The target was large ribosomal subunit protein bL9.

Target sequence: MQIVLKEDIDKLGRRGEVVKVADGYARNYLLPLGKALPATQGNLKVIEREKRRYVVRLTKEKEENETLSSRIQALSLTLVRKVGEGDVLYGSVTSGDIAEALSKEGIVVDKRRIQLGEPIKSLGIYTVPIRLHPEVTAEVKVWVVKE

Starting minibinder sequence: SAKLRIVIRKLAKTRRNERLQLRAARNSARRKVERLVRQPKKTGKSPAEIRRDTQAELERTEAIVRAEARRRTRAALAMLS

Predicted starting complex, target first:
């Protein structure tokens, strides 16, 4: 039986692909669970329309995140910390601290999107990537300075 | 007035932030020179070249810091008009 997939299915195909499967597999699993549709012209037209709506939505999201990226890259964050011997902080600067500093500048991002491999433990000037979207990454300048 | 007090606080914060960033940039440049001069095999540069190149970098950074401070100052003063 030929069917069109409504979602990615491992080792079978990707969303929108027409694949040939055993009739029992289609009738007892894929079709009843809504994971596929019969490969009729009507169903293929529906799948193409859903694909187009999805692409339009992703493009709009990318454009919005590119505007946010420009805002982030135009600012610098200054975090003041106490230091011990040398330039070593008594504590650290975490992704949460960076998210809070961004919030004070009017930019709200999830701290999980802040790609800080390890907490910052010394003074310096850091370029920290923020993943806003799979295709959009912004870099914020983070100045960790002593009192 | 309350608006004037807010603007005065923003201007003070801007000047403090600028001072902190300039100090941090100068300290970072000094540490970079000290590190690179001790490792001549990594750079292939003489100490004079290292100091010159690092100073040029610092000057560009200082210009960026001052430009941001001027922009924030103008934005704060615009609140009074």
């Amino acid at each position: 039986m030929q069917i069109v997939l409504k979602e990615d299915i491992d080792k079978l195909g990707r969303r929108g692909e027409v694949v040939k499967v055993a009739d029992g597999y289609a009738r007892n699993y894929l079709l009843p669970l809504g994971k596929a549709l019969p490969a009729t012209q009507g169903n293929l037209k529906v799948i193409e329309r859903e694909k187009r709506r999805y692409v339009v939505r992703l493009t709009k999201e990318k454009e919005e995140n590119e505007t946010l990226s420009s805002r982030i890259q135009a600012l610098s964050l200054t975090l003041v910390r106490k230091v011990g011997e040398g330039d070593v902080l008594y504590g650290s600067v975490t992704s949460g601290d960076i998210a809070e500093a961004l919030s004070k500048e009017g930019i709200v991002v999830d701290k999980r999107r802040i790609q800080l491999g390890e907490p910052i433990k010394s003074l310096g000037i850091y370029t920290v990537p923020i993943r806003l979207h799979p295709e959009v990454t912004a870099e914020v300048k983070v100045w960790v300075v002593k009192e | 007035s309350a608006k004037l007090r807010i603007v005065i606080r923003k201007l003070a914060k801007t000047r403090r932030n600028e001072r902190l960033q300039l100090r941090a940039a100068r300290n970072s440049a000094r540490r970079k020179v000290e590190r690179l001069v001790r490792q001549p095999k990594k750079t292939g540069k003489s100490p004079a070249e290292i100091r010159r190149d690092t100073q040029a970098e610092l000057e560009r950074t200082e210009a960026i810091v001052r430009a941001e401070a001027r922009r924030r100052t103008r934005a704060a003063l615009a609140m009074l008009s």

All structures and binding outcomes here were computed rather than measured.

## Ala24→Tyr

Ala24, on the binder's first helix, rested against the target's Trp143 and Val145. Replacing it with tyrosine yielded a binder predicted to grip the target far less firmly than the starting design, which remained the incumbent. The mutant could not be placed on the target with confidence. Most likely, a space that suited a methyl group had no room for an aromatic ring.

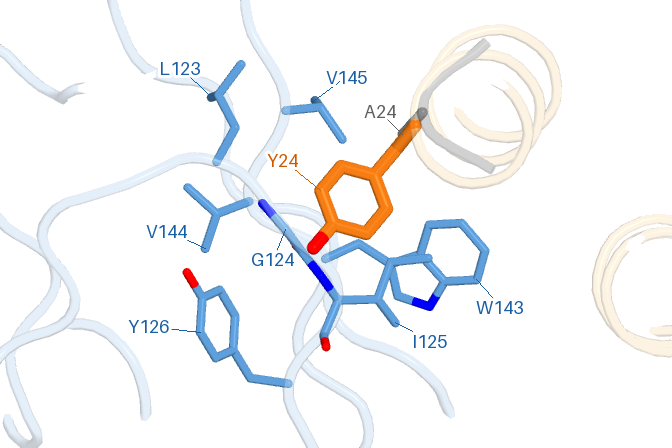
Ala24→Tyr laid onto the starting pose, with the old side chain in gray, the new one in orange and target residues, including Trp143 and Val145, in blue. The close-ups each come from a single predicted structure, whose polar contacts are dashed; the description keeps to bonds found in a majority of the models.

## Gln21→Met

The binder's Gln21, a turn earlier, hydrogen-bonded to the target's Ser76 and Thr78 and lay against Trp143. Upon Gln21→Met, the complex was predicted to form far less readily, and the substitution was dropped. No reliable binding geometry emerged. Methionine has roughly glutamine's reach but lacks its amide, so the missing hydrogen bonds were a likely cause.

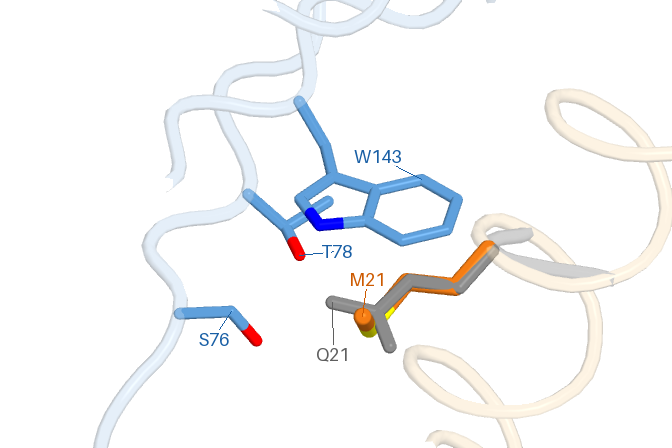
Gln21→Met laid onto the starting pose, beside the target's Ser76, Thr78 and Trp143.

## Asn27→His

Asn27, on the binder's first helix, had no lasting contact with the target. The predicted outcome of Asn27→His for target engagement was a large improvement, and this mutant became the incumbent. His27 both hydrogen-bonded to and pressed against Asp87 in a target loop. The larger ring probably brought a hydrogen-bond donor within reach of that carboxylate while adding surface to pack with.

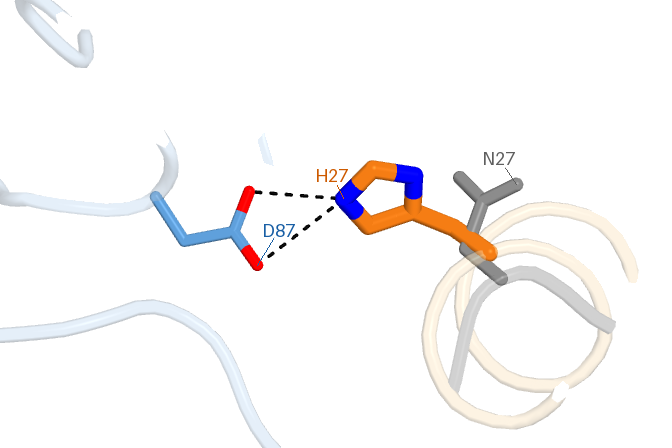
Asn27→His beside the target's Asp87.

## Ala24→Met

Methionine next replaced the binder's Ala24, the small residue against the target's Trp143 and Val145. This mutant's predicted affinity was far lower than the incumbent's, so alanine stayed. There was no trustworthy bound structure to inspect. Since a flexible chain fared as poorly as a rigid ring, size itself seemed to be the trouble.

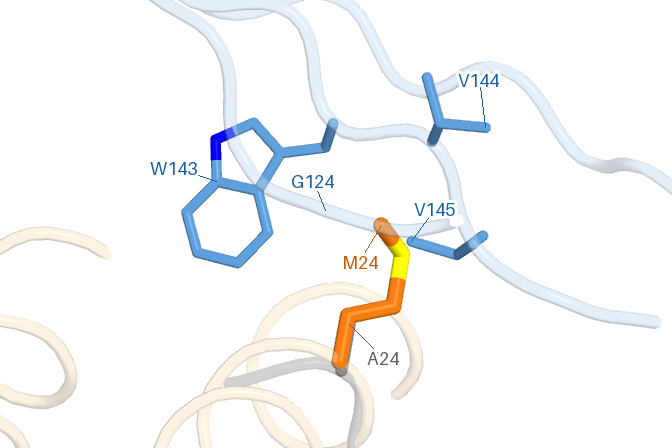
Ala24→Met laid onto the incumbent's pose, near the target's Trp143 and Val145.

## Arg23→Glu

From the binder's first helix, Arg23 hydrogen-bonded to the backbone of the target's Lys146. With Arg23→Glu introduced, the computed affinity fell steeply, and arginine was retained. Glu23 found no stable partner. Glutamate cannot donate a hydrogen bond to a backbone carbonyl, and its charge may also have been unwelcome near the target's Glu147.

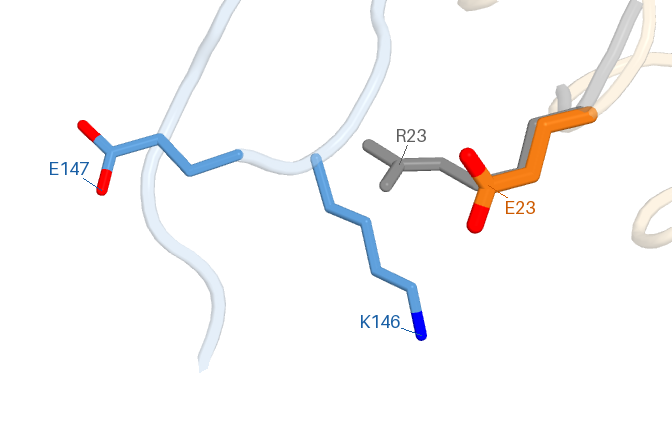
Arg23→Glu with the target's Lys146 and Glu147.

## Arg23→Lys

Arg23→Lys put a different positive side chain where the binder met the backbone of the target's Lys146. The resulting binder was expected to hold the target much less firmly and was set aside. Lys23 only grazed the target's Glu147, and the binder's Glu68 lost its hydrogen bond to the target backbone at Ser76. Charge alone was apparently insufficient without arginine's reach and broad guanidinium group.

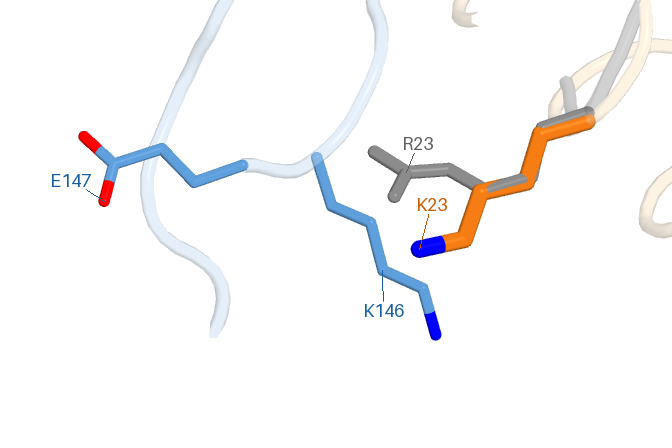
Arg23→Lys with the target's Lys146 and Glu147.

## Arg31→Gly

Arg31, further along the binder's first helix, formed a salt bridge with the target's Asp87. Upon Arg31→Gly, the complex was predicted to form about as readily, leaving the incumbent in place. The bridge disappeared, while the binder's Arg72 gained a hydrogen bond to the target backbone at Ser76. Perhaps that compensated, or perhaps His27 already held the target's Asp87 well enough.

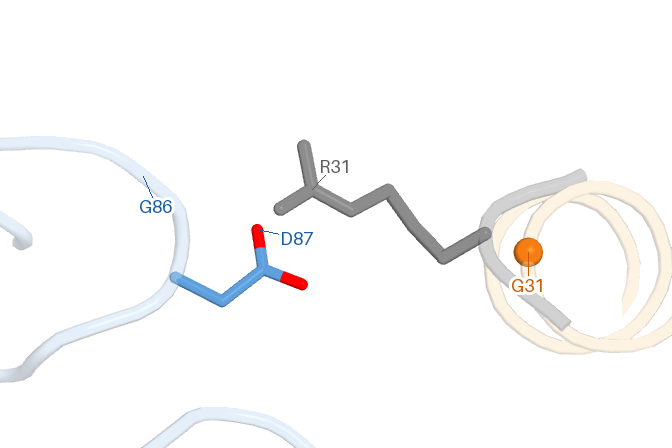
Arg31→Gly near the target's Gly86 and Asp87.

## Glu68→Arg

On the binder's second helix, Glu68 touched the target's Leu75 and hydrogen-bonded to both the backbone and side chain of Ser76. The modelled result of Glu68→Arg was a large loss of engagement, so glutamate stayed. The mutant had no convincing placement on the target. A longer, positive side chain may have fitted poorly here, particularly beside the binder's own Arg71 and Arg72.

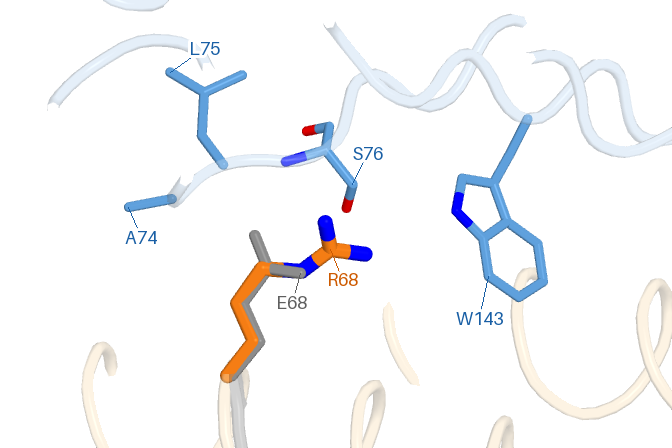
Glu68→Arg laid onto the incumbent's pose, near the target's Leu75 and Ser76.

## Ile64→Glu

Ile64, also on the binder's second helix, made no consistent contact with the target. The Ile64→Glu mutant's predicted affinity was higher, making it the new incumbent, with His27 carried along. Glu64 had no regular partner in this model either, although the binder's Arg72 gained a hydrogen bond to the target backbone at Ser76. That bond had also appeared with Arg31→Gly, so the contacts did not clearly explain the gain.

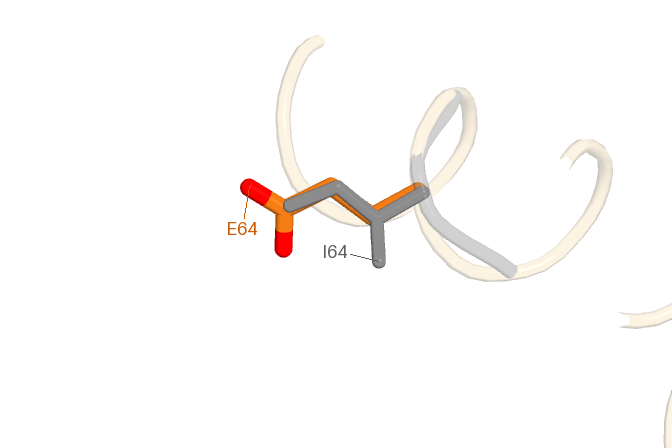
Ile64→Glu, with no target residue close enough to be drawn.

## Gln21→Leu

The binder's Gln21 still linked the target's Ser76, Thr78 and Trp143. With leucine in its place, the predicted affinity dropped sharply, and the incumbent stood. As with methionine, the bound arrangement was uncertain. Neither hydrophobic side chain could replace the amide, suggesting that the target's serine and threonine hydroxyls needed a polar partner.

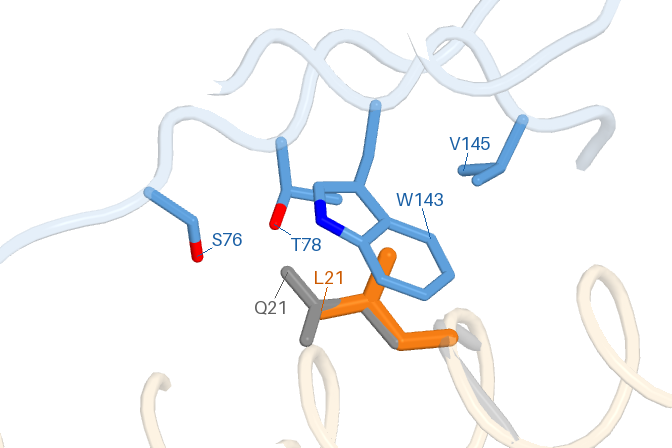
Gln21→Leu laid onto the incumbent's pose, beside the target's Ser76, Thr78 and Trp143.

## Ser28→Phe

Ser28, on the binder's first helix, had no persistent target contact. Ser28→Phe yielded a binder predicted to grip more firmly, and Phe28 joined His27 and Glu64 in the incumbent. The ring settled against the target's Leu123, Gly124 and Ile125, probably covering a hydrophobic patch that serine was too small and polar to use. In this design, the binder's Glu64 also formed a salt bridge with the target's Lys141.

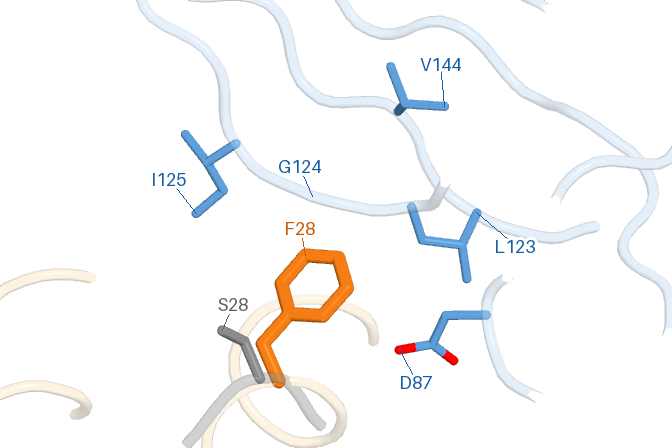
Ser28→Phe with the target's Leu123, Gly124 and Ile125.

## Asn17→Tyr

Asn17, on the binder's first helix, had initially hydrogen-bonded to the target's Thr78 and now simply leaned on it. Upon Asn17→Tyr, the complex was expected to form much less readily, so asparagine was kept. Tyr17 still touched Thr78, but hydrogen bonds were lost from the binder's Gln21 to the target's Ser76 and from the binder's Arg71 to the target backbone at Ala74. The bulky ring may have nudged the helices out of position.

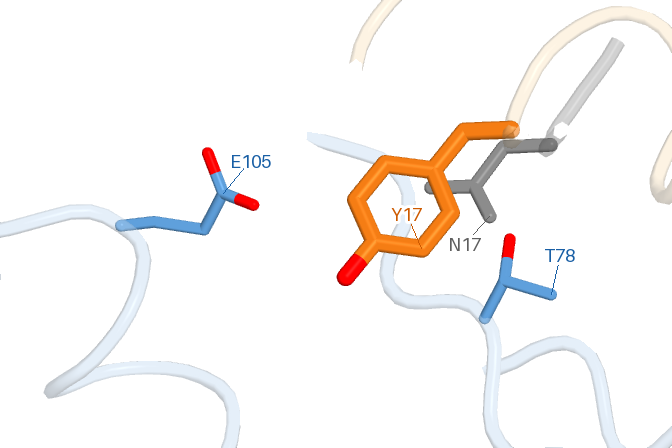
Asn17→Tyr near the target's Thr78 and Glu105.

## Phe28→Thr

The binder's Phe28 covered the target's Leu123, Gly124 and Ile125. The predicted effect of Phe28→Thr on engagement was a loss, and phenylalanine remained. Thr28 merely brushed the target's Ile125, which supported the idea that this patch rewarded a large nonpolar surface.

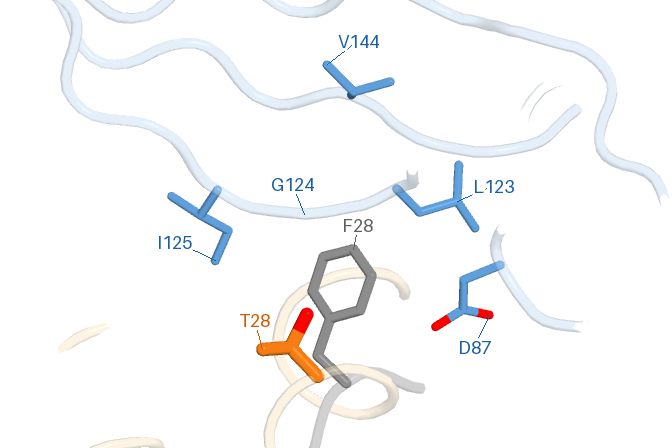
Phe28→Thr with the target's Leu123, Gly124 and Ile125.

## Glu68→His

Histidine replaced the binder's Glu68, which lay against the target's Leu75 and hydrogen-bonded to Ser76. The computed affinity seemed about the same, and the incumbent was kept.

His68 rested on the target's Ser76 without hydrogen bonds, and the binder's Leu20 gained contact with the target's Thr78. Meanwhile, the binder's Glu64, Arg71 and Arg72 lost their respective links to the target's Lys141, Ala74 and Ser76. The new packing may have compensated, or those polar links may have contributed little.

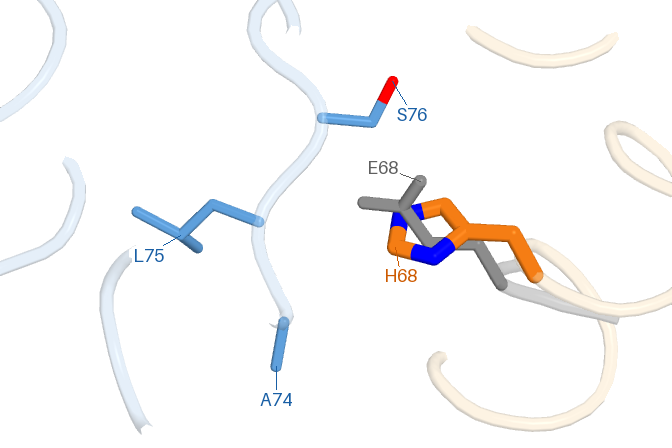
Glu68→His near the target's Ala74, Leu75 and Ser76.

## Phe28→Glu

This substitution returned to the binder's Phe28, over the target's Leu123, Gly124 and Ile125. With glutamate introduced, the modelled affinity fell a long way, and the ring stayed. Glu28 kept contact only with Ile125. Beyond losing packing, as threonine had, it placed a charge against nonpolar surface, which plausibly explained the heavier penalty.

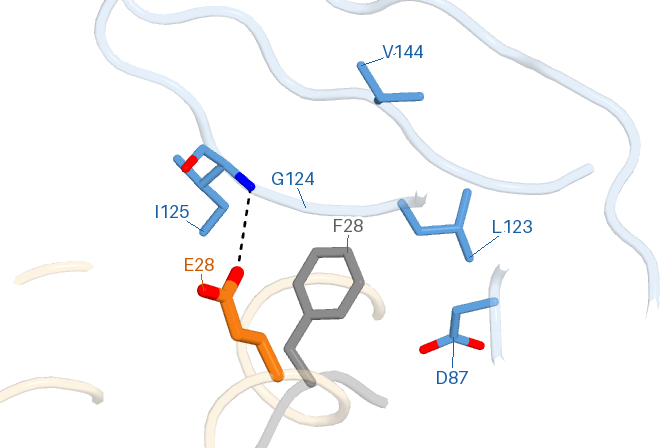
Phe28→Glu with the target's Leu123, Gly124 and Ile125.

## Asn17→Gln

Asn17→Gln added one carbon to the binder side chain resting on the target's Thr78. The mutant was predicted to grip about as firmly as the incumbent and was not carried forward. Gln17 hydrogen-bonded to the target's Ser76, while the binder's Leu20 met the target's Thr78. A slim amide apparently fitted where tyrosine had not.

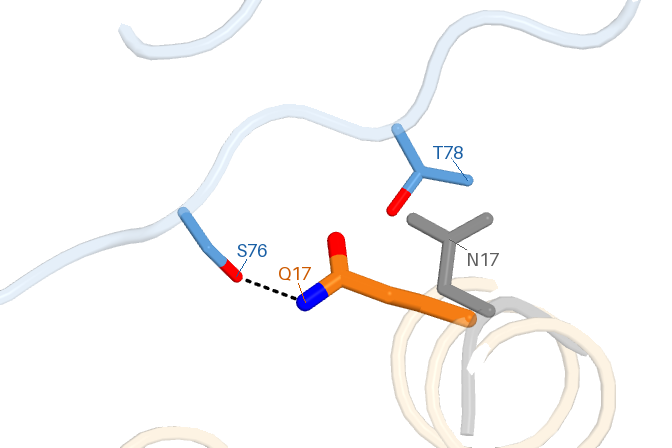
Asn17→Gln beside the target's Ser76 and Thr78.

## What this target wanted

The best design carried Asn27→His/Ser28→Phe/Ile64→Glu. It had a confidently modelled interface and was predicted to bind far better than the start.

Final sequence: SAKLRIVIRKLAKTRRNERLQLRAARHFARRKVERLVRQPKKTGKSPAEIRRDTQAELERTEAEVRAEARRRTRAALAMLS

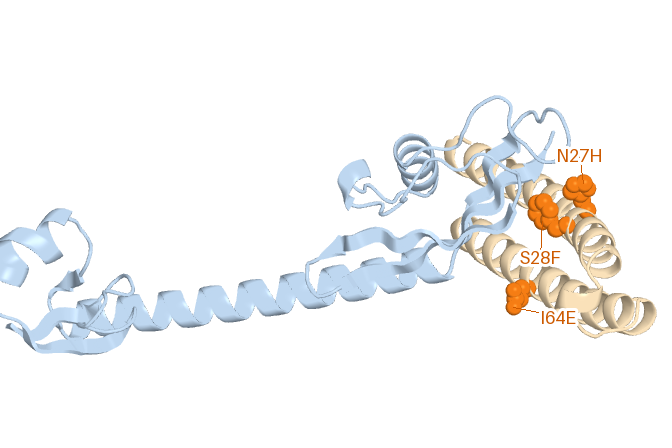
The whole final complex, with the target in pale blue, the binder in pale orange and the side chains changed by Asn27→His/Ser28→Phe/Ile64→Glu as orange spheres.

The predictions favored a close fit around the target's Trp143, supplied by the binder's Gln21, Ala24, Ala25, Thr61 and Val65, though the last three were never varied. Binder position 24 did best small, and position 21 with an amide for the target's Ser76 and Thr78. Around that core, they favored arginine at 23 for the target backbone at Lys146 and Glu147, histidine at 27 for the target's Asp87, and a large hydrophobic ring at 28 for the target's Leu123 to Ile125 patch. Glutamate at 64 also helped, though its bridge to the target's Lys141 appeared only later.

Other binder positions allowed some freedom: 31 tolerated glycine, 17 glutamine and 68 histidine. The predictions argued against bulk at 24, tyrosine at 17, hydrophobic replacements at 21, glutamate or even lysine at 23, small polar or acidic residues at 28, and arginine at 68.